# A nanobody against a plasmid stabilization protein

The target was a plasmid stabilization protein from Pseudomonadota.

Target sequence: MNYEFLPEAEAEYLEAIRFYQDKQNRLGALLIDDFERAVNLIVQKPETWRMVHPAGVRRIGLSHFPYSVFYRNSAGRILITAFAHHRRRPGYWLSRV

Starting nanobody, numbered sequentially along the chain: EVQLVESGGGLVQAGGSLRLSCAASGFTVSGKYMTWYRQAPGKEREWVAAIKNGGSTNYADSVKGRFTISRDNSKNTVYLQMNSLKPEDTAVYYCNVILRPNGKRYGSYWGQGTQVTVSS

Computed backbone of the complex, before any changes:
Amino acid sequence: MNYEFLPEAEAEYLEAIRFYQDKQNRLGALLIDDFERAVNLIVQKPETWRMVHPAGVRRIGLSHFPYSVFYRNSAGRILITAFAHHRRRPGYWLSRV
Amino acid sequence: EVQLVESGGGLVQAGGSLRLSCAASGFTVSGKYMTWYRQAPGKEREWVAAIKNGGSTNYADSVKGRFTISRDNSKNTVYLQMNSLKPEDTAVYYCNVILRPNGKRYGSYWGQGTQVTVSS
């Protein structure tokens, strides 16, 4: 297993999948594909993406959906701390750090 | 193998009640994001109710106050209690789970559905 979610971040991701799946089954699958592409990049080069908090939180945006993945690299393990729609208030996830 | 089997559908008069069951195998329902959908003839599939991985629930406006989603971890089953049924609730009801089997990528898995028919 190359990455883990905080429970709050997993809830955000699952709700996003449901939202697009409600529109069309293909959109849910495409969101999953876009997320998996982003996560694979994180796992391959975890220190490449922009650090956005001194606790080591970094951010990568999805290519095709208006979401960003916030994560930390903790002892070689990627922990996703938020799956955030771009319209969310910046830093809303700070209590999770 | 992830499997979902819906049951408990049937014919019921308007104003009546039914409880649908979604029996899960290949995963545990505890902590999973599980959803009921329905599809009436000639209509698109629509979302009905969800129980989230944290346990909170949410409902479509058309069923809010009448339907209740719940889970029983000891039976590995999710329920949809449907009260005050109306003819417009007539549909095939589907159970859905979004999960990450064996640490792989997330996927969306569906049951085969159970028919609910509400007579006027």

Every structure and binding effect here came from computational prediction, and none was measured.

## The CDR2 edge and the CDR3 loop

We began with Lys52Ser in the binder's CDR2, and the predicted hold on the target became far looser. Lys52 had only grazed the target's Glu15, yet the candidate could not be placed on the target with any confidence. So faint a contact did not explain so large a drop, and the starting design remained our baseline.

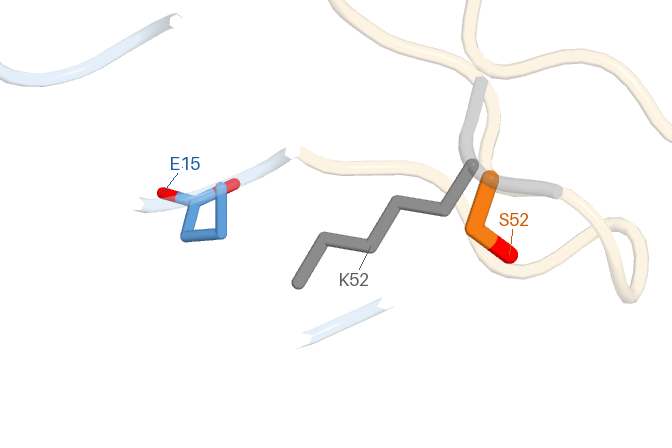
Lys52Ser laid onto the earlier pose near the target's Glu15, with the old side chain gray, the new one orange and target residues blue. These views use one predicted model apiece and draw its polar contacts as dashes; the text counts only contacts that most of the models share.

With Arg100Tyr in CDR3, the modelled interaction was severely undermined. The binder's Arg100 had rested against the target's Tyr3, in a strand, and hydrogen-bonded to its backbone. Tyrosine gave no reliable pose. One might expect two aromatic rings to get along, but a stiff, neutral ring was presumably a poor substitute for a flexible, charged hydrogen-bond donor.

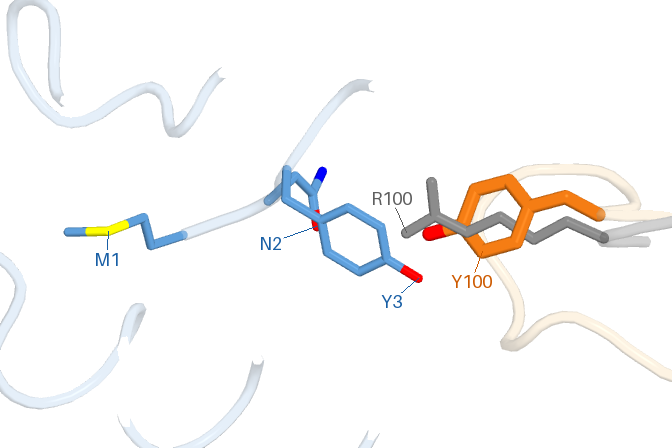
Arg100Tyr beside the target's Met1, Asn2 and Tyr3.

Next came Asn53Phe/Arg100Phe, which was predicted to underperform the baseline by a wide margin. The binder's Asn53, in CDR2, had leaned on Ala11 and Leu14 in a target helix. Phenylalanine might have crowded that spot, and at position 100 its side chain had no hydrogen bond to offer. With no dependable pose, we could not divide the blame.

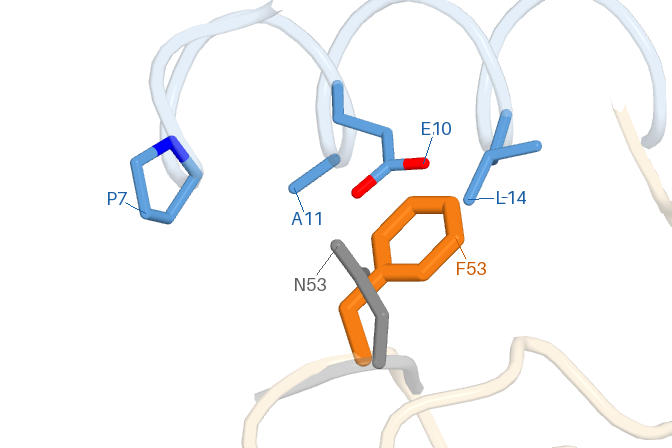
Asn53Phe laid onto the earlier pose, with the target's Pro7, Glu10, Ala11 and Leu14.

Three CDR3 swaps, Arg105Lys/Tyr106Phe/Ser108Gly, left the predicted hold far looser. In the baseline, the binder's Arg105 formed a salt bridge with the target's Asp33 and lay against Glu36. The binder's Tyr106 nestled against the target's Phe5, Tyr13 and Leu14 and hydrogen-bonded to Glu10, while its Ser108 hydrogen-bonded to the target's Gln21.

The swaps kept a charge and a ring but removed two hydroxyls and arginine's broad guanidinium group. Any of these could have mattered, and the model found no convincing complex to inspect.

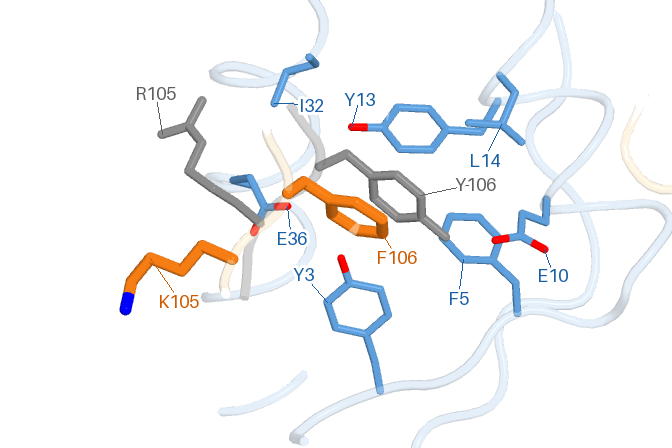
Tyr106Phe and Arg105Lys laid onto the earlier pose, with target residues including Phe5, Glu10, Tyr13, Leu14 and Glu36.

With Arg100Lys, the computed interaction was essentially undisturbed. The binder's lysine still hydrogen-bonded to the target's Tyr3, although it no longer lay against it as arginine had. A long, flexible side chain with a positive tip seemed sufficient here. As there was no gain, the baseline kept Arg100.

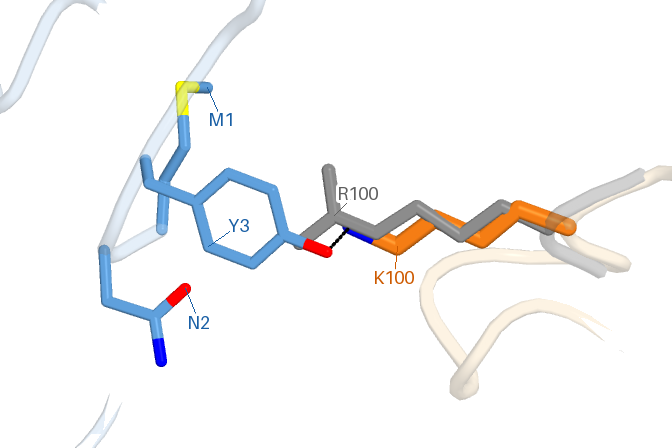
Arg100Lys near the target's Met1, Asn2 and Tyr3.

We then assessed Tyr106Asp, and the prediction fell far short of the baseline. The binder's tyrosine had supplied a ring to the target's Phe5, Tyr13 and Leu14, and a hydrogen bond to Glu10. The aspartate candidate had no trustworthy pose. A likely reading was that aspartate covered too little of that hydrophobic patch and brought a negative charge close to the glutamate.

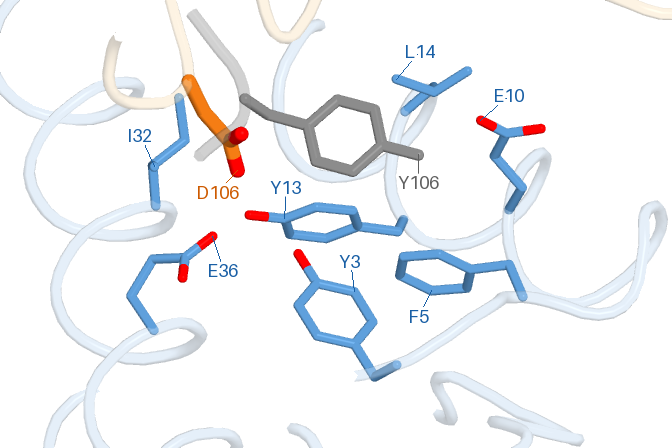
Tyr106Asp laid onto the earlier pose, with target residues including Phe5, Glu10, Tyr13 and Leu14.

## CDR1 on the helix, CDR3 on the strand

The next candidate carried Tyr33Trp/Arg100Asn/Tyr106Asn, and its predicted hold was far looser. The binder's Tyr33, in CDR1, had lain across the target's Leu14, Glu15 and Arg18, hydrogen-bonding to the latter two. Tryptophan added bulk without the hydroxyl, while the asparagines shortened the side chains facing the target's Tyr3 and its hydrophobic patch. No reliable pose emerged, and no single swap could be held responsible.

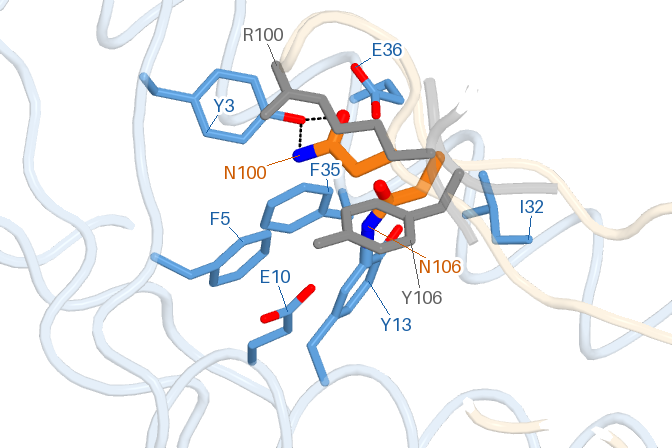
Tyr106Asn and Arg100Asn, with target residues including Tyr3, Phe5, Glu10 and Tyr13.

Arg100Gln on its own badly undermined the modelled interaction. Glutamine can donate hydrogen bonds, so it might have inherited the link to the target's Tyr3, but the candidate's placement was uncertain. Set beside lysine, this suggested that polarity was not enough, and that the binder needed reach, positive charge or both at this position.

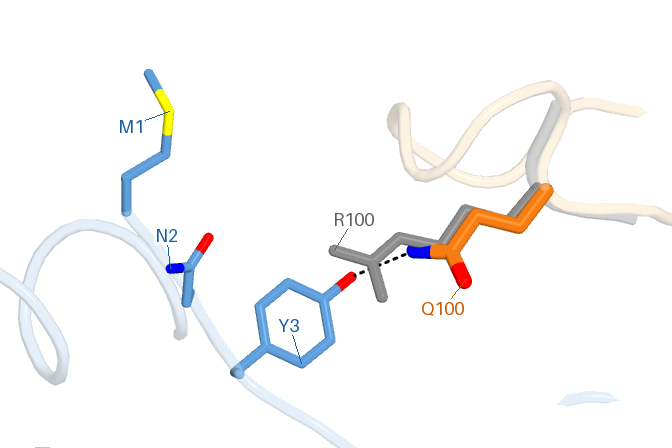
Arg100Gln alongside the target's Met1, Asn2 and Tyr3.

Tyr33Trp/Arg100Leu was predicted to underperform the baseline greatly. The binder's leucine side chain could not hydrogen-bond to the target's Tyr3, and tryptophan changed the shape presented to Leu14, Glu15 and Arg18. The model settled on no credible pose. Because other neutral residues at position 100 had fared badly alone, this told us little about tryptophan itself.

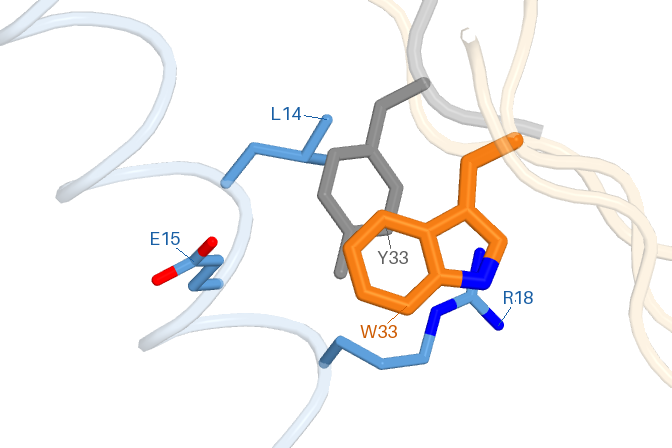
Tyr33Trp against the target's Leu14, Glu15 and Arg18.

## The helical face from Leu14 to Ala29

With Thr35Asn/Lys52Ser/Ser108Met, the predicted hold became tighter. At binder position 35 in CDR1, asparagine only brushed the target's Arg18, as threonine had. Ser52 made no lasting contact, where lysine had grazed the target's Glu15. At position 108, serine's hydrogen bond to the target's Gln21 gave way to a methionine lying against Ile17, Gln21, Gly28 and Ala29.

Elsewhere, the backbone of the binder's framework residue Trp47 gained a hydrogen bond to the target's Asp22. The binder's Tyr33 lost its hydrogen bond to the target's Arg18, and its Tyr37 lost those to Gln21 and Asp22.

A flexible, nonpolar methionine plausibly suited that largely nonpolar surface, but no candidate isolated it. Notice also that Lys52Ser had done very poorly alone, so its effect apparently depended on its company. All three swaps entered the new baseline.

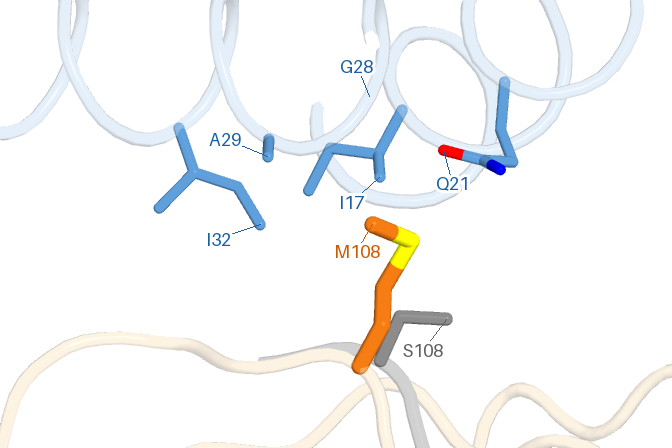
Ser108Met among the target's Ile17, Gln21, Gly28, Ala29 and Ile32.

On this background, Tyr33Ile severely undermined the computed interaction. The binder's tyrosine had still covered the target's Leu14, Glu15 and Arg18 and hydrogen-bonded to Glu15. Isoleucine produced no dependable pose, suggesting that hydrophobicity alone could not replace a flat ring with a polar tip.

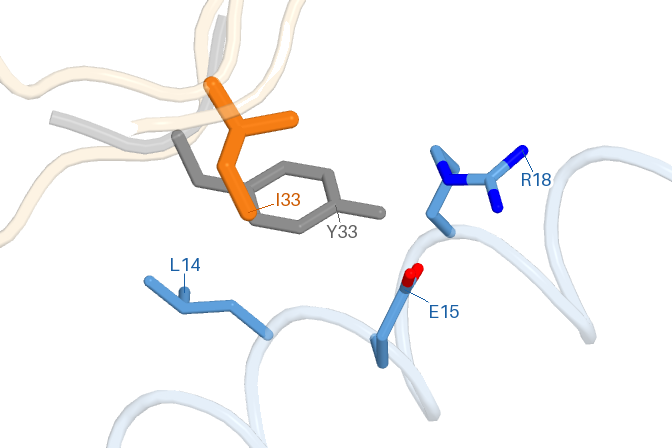
Tyr33Ile beside the target's Leu14, Glu15 and Arg18.

We assessed Tyr33Arg, and it was predicted to trail the baseline by a long way. The binder's arginine might have paired with the target's Glu15, but the target's own Arg18 stood close by. With no reliable pose to examine, we could only infer that this mix of nonpolar, acidic and basic neighbors suited a neutral tyrosine better.

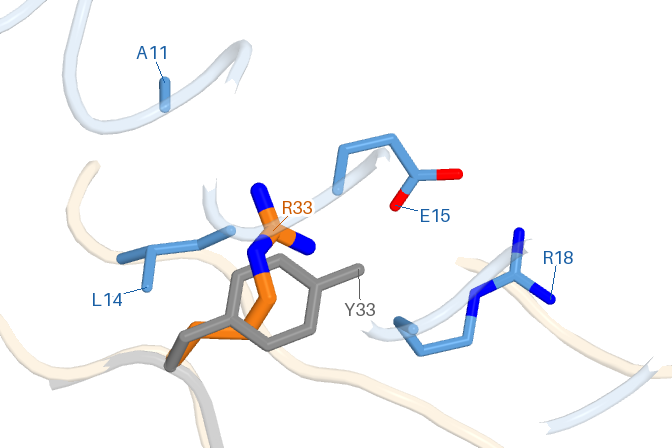
Tyr33Arg laid onto the earlier pose, with the target's Ala11, Leu14, Glu15 and Arg18.

Asn35Phe/Ile98Val made the predicted hold far looser. The binder's Asn35 had just reached the target's Arg18, and its Ile98, in CDR3, had sat against the target's Leu14 and Ile17. Phenylalanine may have been too bulky, or valine too short to maintain that hydrophobic contact. The complex was too uncertain to tell.

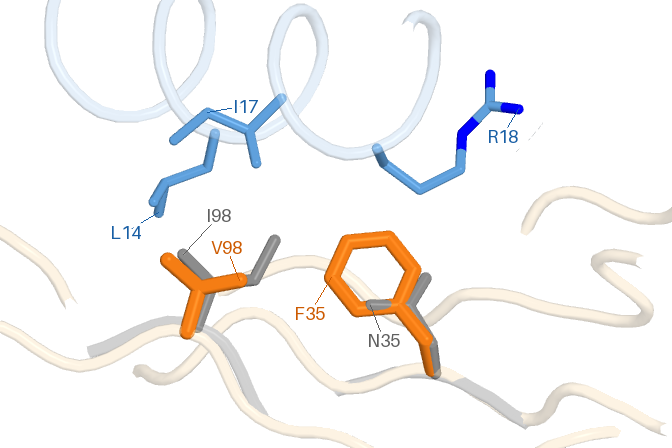
Ile98Val and Asn35Phe laid onto the earlier pose, near the target's Leu14, Ile17 and Arg18.

## The acidic residues and the surrounding loops

With Asn58Gly/Arg105Ala/Tyr106Lys, the modelled interaction was heavily undermined. The binder's Asn58, in CDR2, had no persistent target contact. Alanine, however, could not reproduce Arg105's salt bridge to the target's Asp33, and lysine lacked the ring that Tyr106 had set against the target's Phe5, Glu10, Tyr13 and Leu14. Those CDR3 swaps were the likelier causes, though no credible pose emerged and the effects could not be separated.

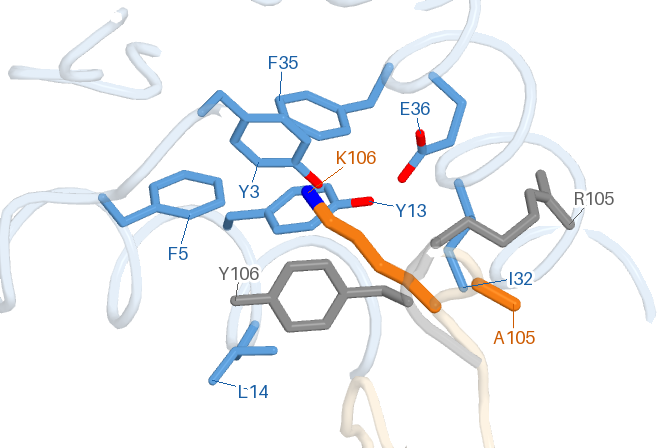
Tyr106Lys and Arg105Ala laid onto the earlier pose, with target residues including Phe5, Tyr13, Leu14 and Glu36.

Next we assessed Asn102Arg in CDR3, and the binder was predicted to outperform the baseline. Neither residue touched the target consistently. The one new contact was nearby, where the binder's Arg105 now pressed against the target's Asp33 as well as forming its salt bridge. A shift in the loop, or extra positive charge near an acidic surface, might have helped, but the contacts did not settle why. Arg102 joined the baseline.

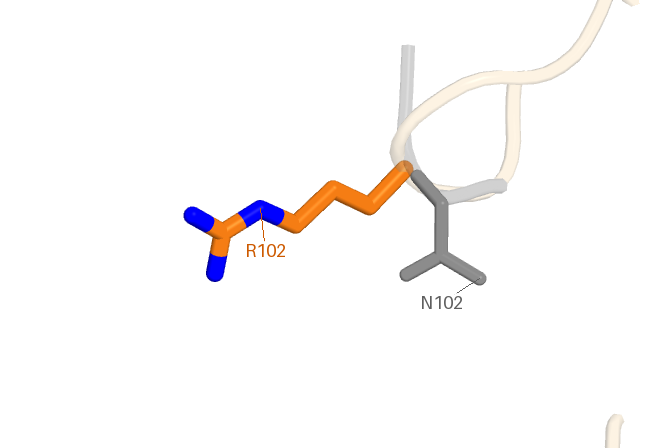
Asn102Arg, with no target residue close enough to be drawn.

For Tyr33Gly/Asn53Arg/Lys104Gly, the predicted hold was far looser. This time we had a pose to read. The binder's Gly33 retained none of tyrosine's contacts with the target's Leu14, Glu15 and Arg18. Its Arg53 formed a salt bridge with the target's Glu10, in place of asparagine's contacts with Ala11 and Leu14.

Binder position 104, in CDR3, had no steady contact before or after, and Arg105 lost its added packing against the target's Asp33. The new salt bridge did not rescue the combination, whose most conspicuous loss was the tyrosine.

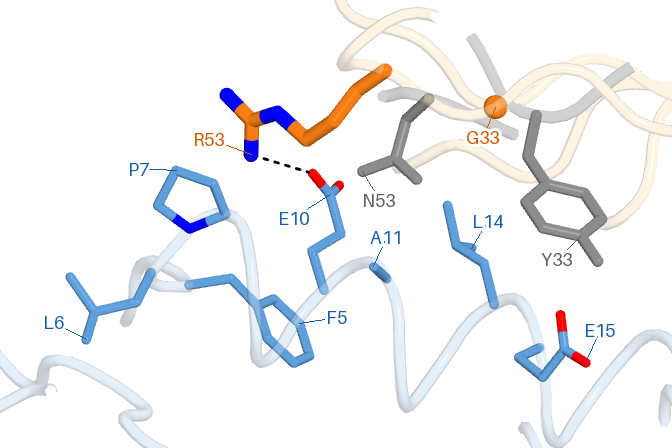
Asn53Arg and Tyr33Gly, with target residues including Glu10, Ala11, Leu14 and Glu15.

Tyr33Glu/Arg100Ser/Arg105Gln strongly undermined the computed interaction. The binder's Glu33 still touched the target's Leu14 and formed a salt bridge with Arg18, but gave up Glu15. Its Ser100 lost the target's Tyr3, and its Gln105 kept Glu36 while losing Asp33. Elsewhere, the binder's Ala50 came against the target's Arg18, and its Asn53 slipped off Ala11. Here too, a new salt bridge apparently could not pay for several established contacts.

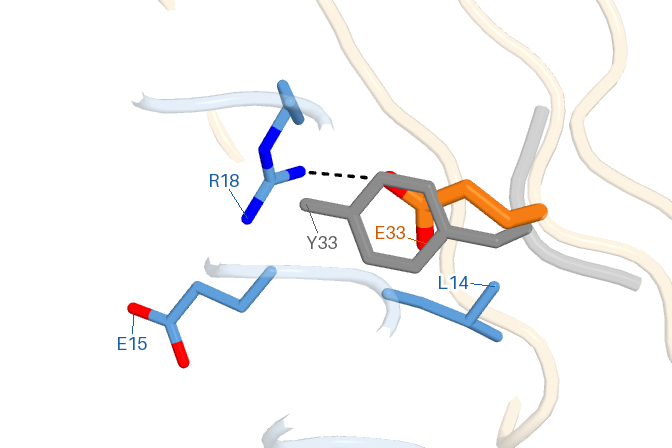
Tyr33Glu facing the target's Leu14, Glu15 and Arg18.

## The base of CDR3 and the CDR2 rim

We assessed Gly107Leu in CDR3, and the candidate was predicted to underperform the baseline. The binder's glycine had lightly touched the target's Ile32. Leucine might have built on that, but it made no lasting target contact. Perhaps the loop benefited from glycine's backbone freedom between Tyr106 and Met108, although the contacts alone did not show this.

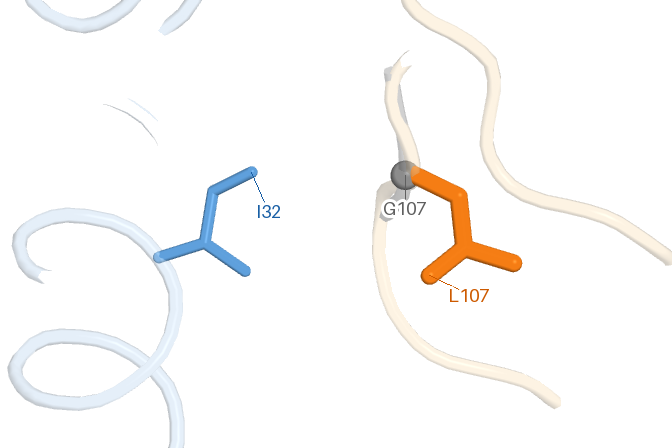
Gly107Leu near the target's Ile32.

With Asn53Thr/Ile98Leu, the predicted hold became tighter. The binder's Thr53 only skimmed the target's Ala11 and Leu14, where asparagine had sat more closely. Its Leu98 met the target's Leu14 and Ile17, just as isoleucine had, and Arg105 lost its extra packing on the target's Asp33. Leucine's different branching may have fitted the helix better, but the contacts offered no clear explanation and neither swap was tested alone. Both were kept.

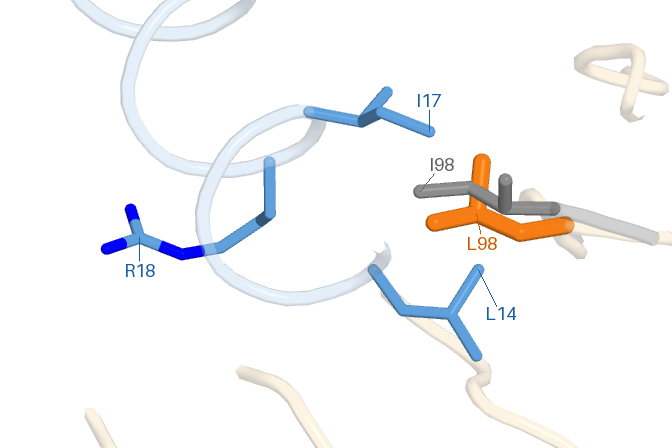
Ile98Leu against the target's Leu14, Ile17 and Arg18.

## The whole interface

That candidate was the best overall, carrying Thr35Asn/Lys52Ser/Asn53Thr/Ile98Leu/Asn102Arg/Ser108Met. It was predicted to bind far better than the starting design, and its interface was modelled with confidence.

Final sequence: EVQLVESGGGLVQAGGSLRLSCAASGFTVSGKYMNWYRQAPGKEREWVAAISTGGSTNYADSVKGRFTISRDNSKNTVYLQMNSLKPEDTAVYYCNVLLRPRGKRYGMYWGQGTQVTVSS

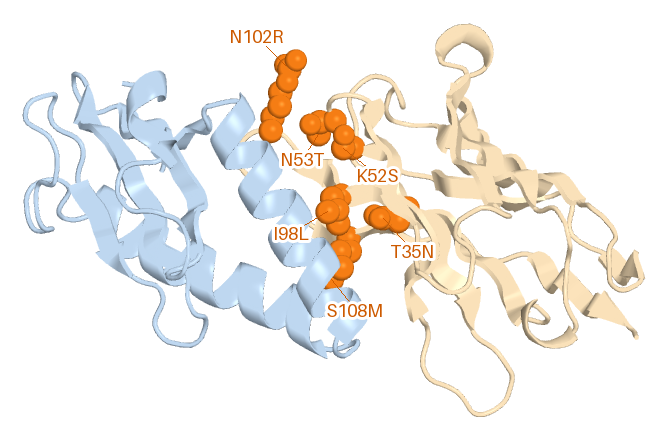
The whole final complex, with the target pale blue, the binder pale orange and side chains that differ from the start as orange spheres.

So what did this target want? The predictions favored two binder tyrosines, each combining a broad ring with a hydrogen bond to a glutamate. Tyr33 covered the target's Leu14, Glu15 and Arg18, and Tyr106 covered its Phe5, Glu10, Tyr13 and Leu14. The best design added nonpolar side chains, with Leu98 on the target's Leu14 and Ile17 and Met108 on its Ile17, Gln21, Gly28 and Ala29, though both arrived alongside other swaps.

Long, positive side chains were also favored: arginine or lysine at binder position 100 for the target's Tyr3, and arginine at 105 for its Asp33 and Glu36, a position only ever changed in combinations. Arg102 helped in the model without a direct contact. The binder's framework completed the surface, with Tyr37 on the target's Gln21, Trp47 on Arg18 and Asp22, and the Arg45 backbone hydrogen-bonded to Asn25.

The predictions argued against replacing either tyrosine, putting a neutral residue at binder position 100 or exchanging Gly107 for a bulky leucine. Nor did they favor giving up established contacts for a new salt bridge.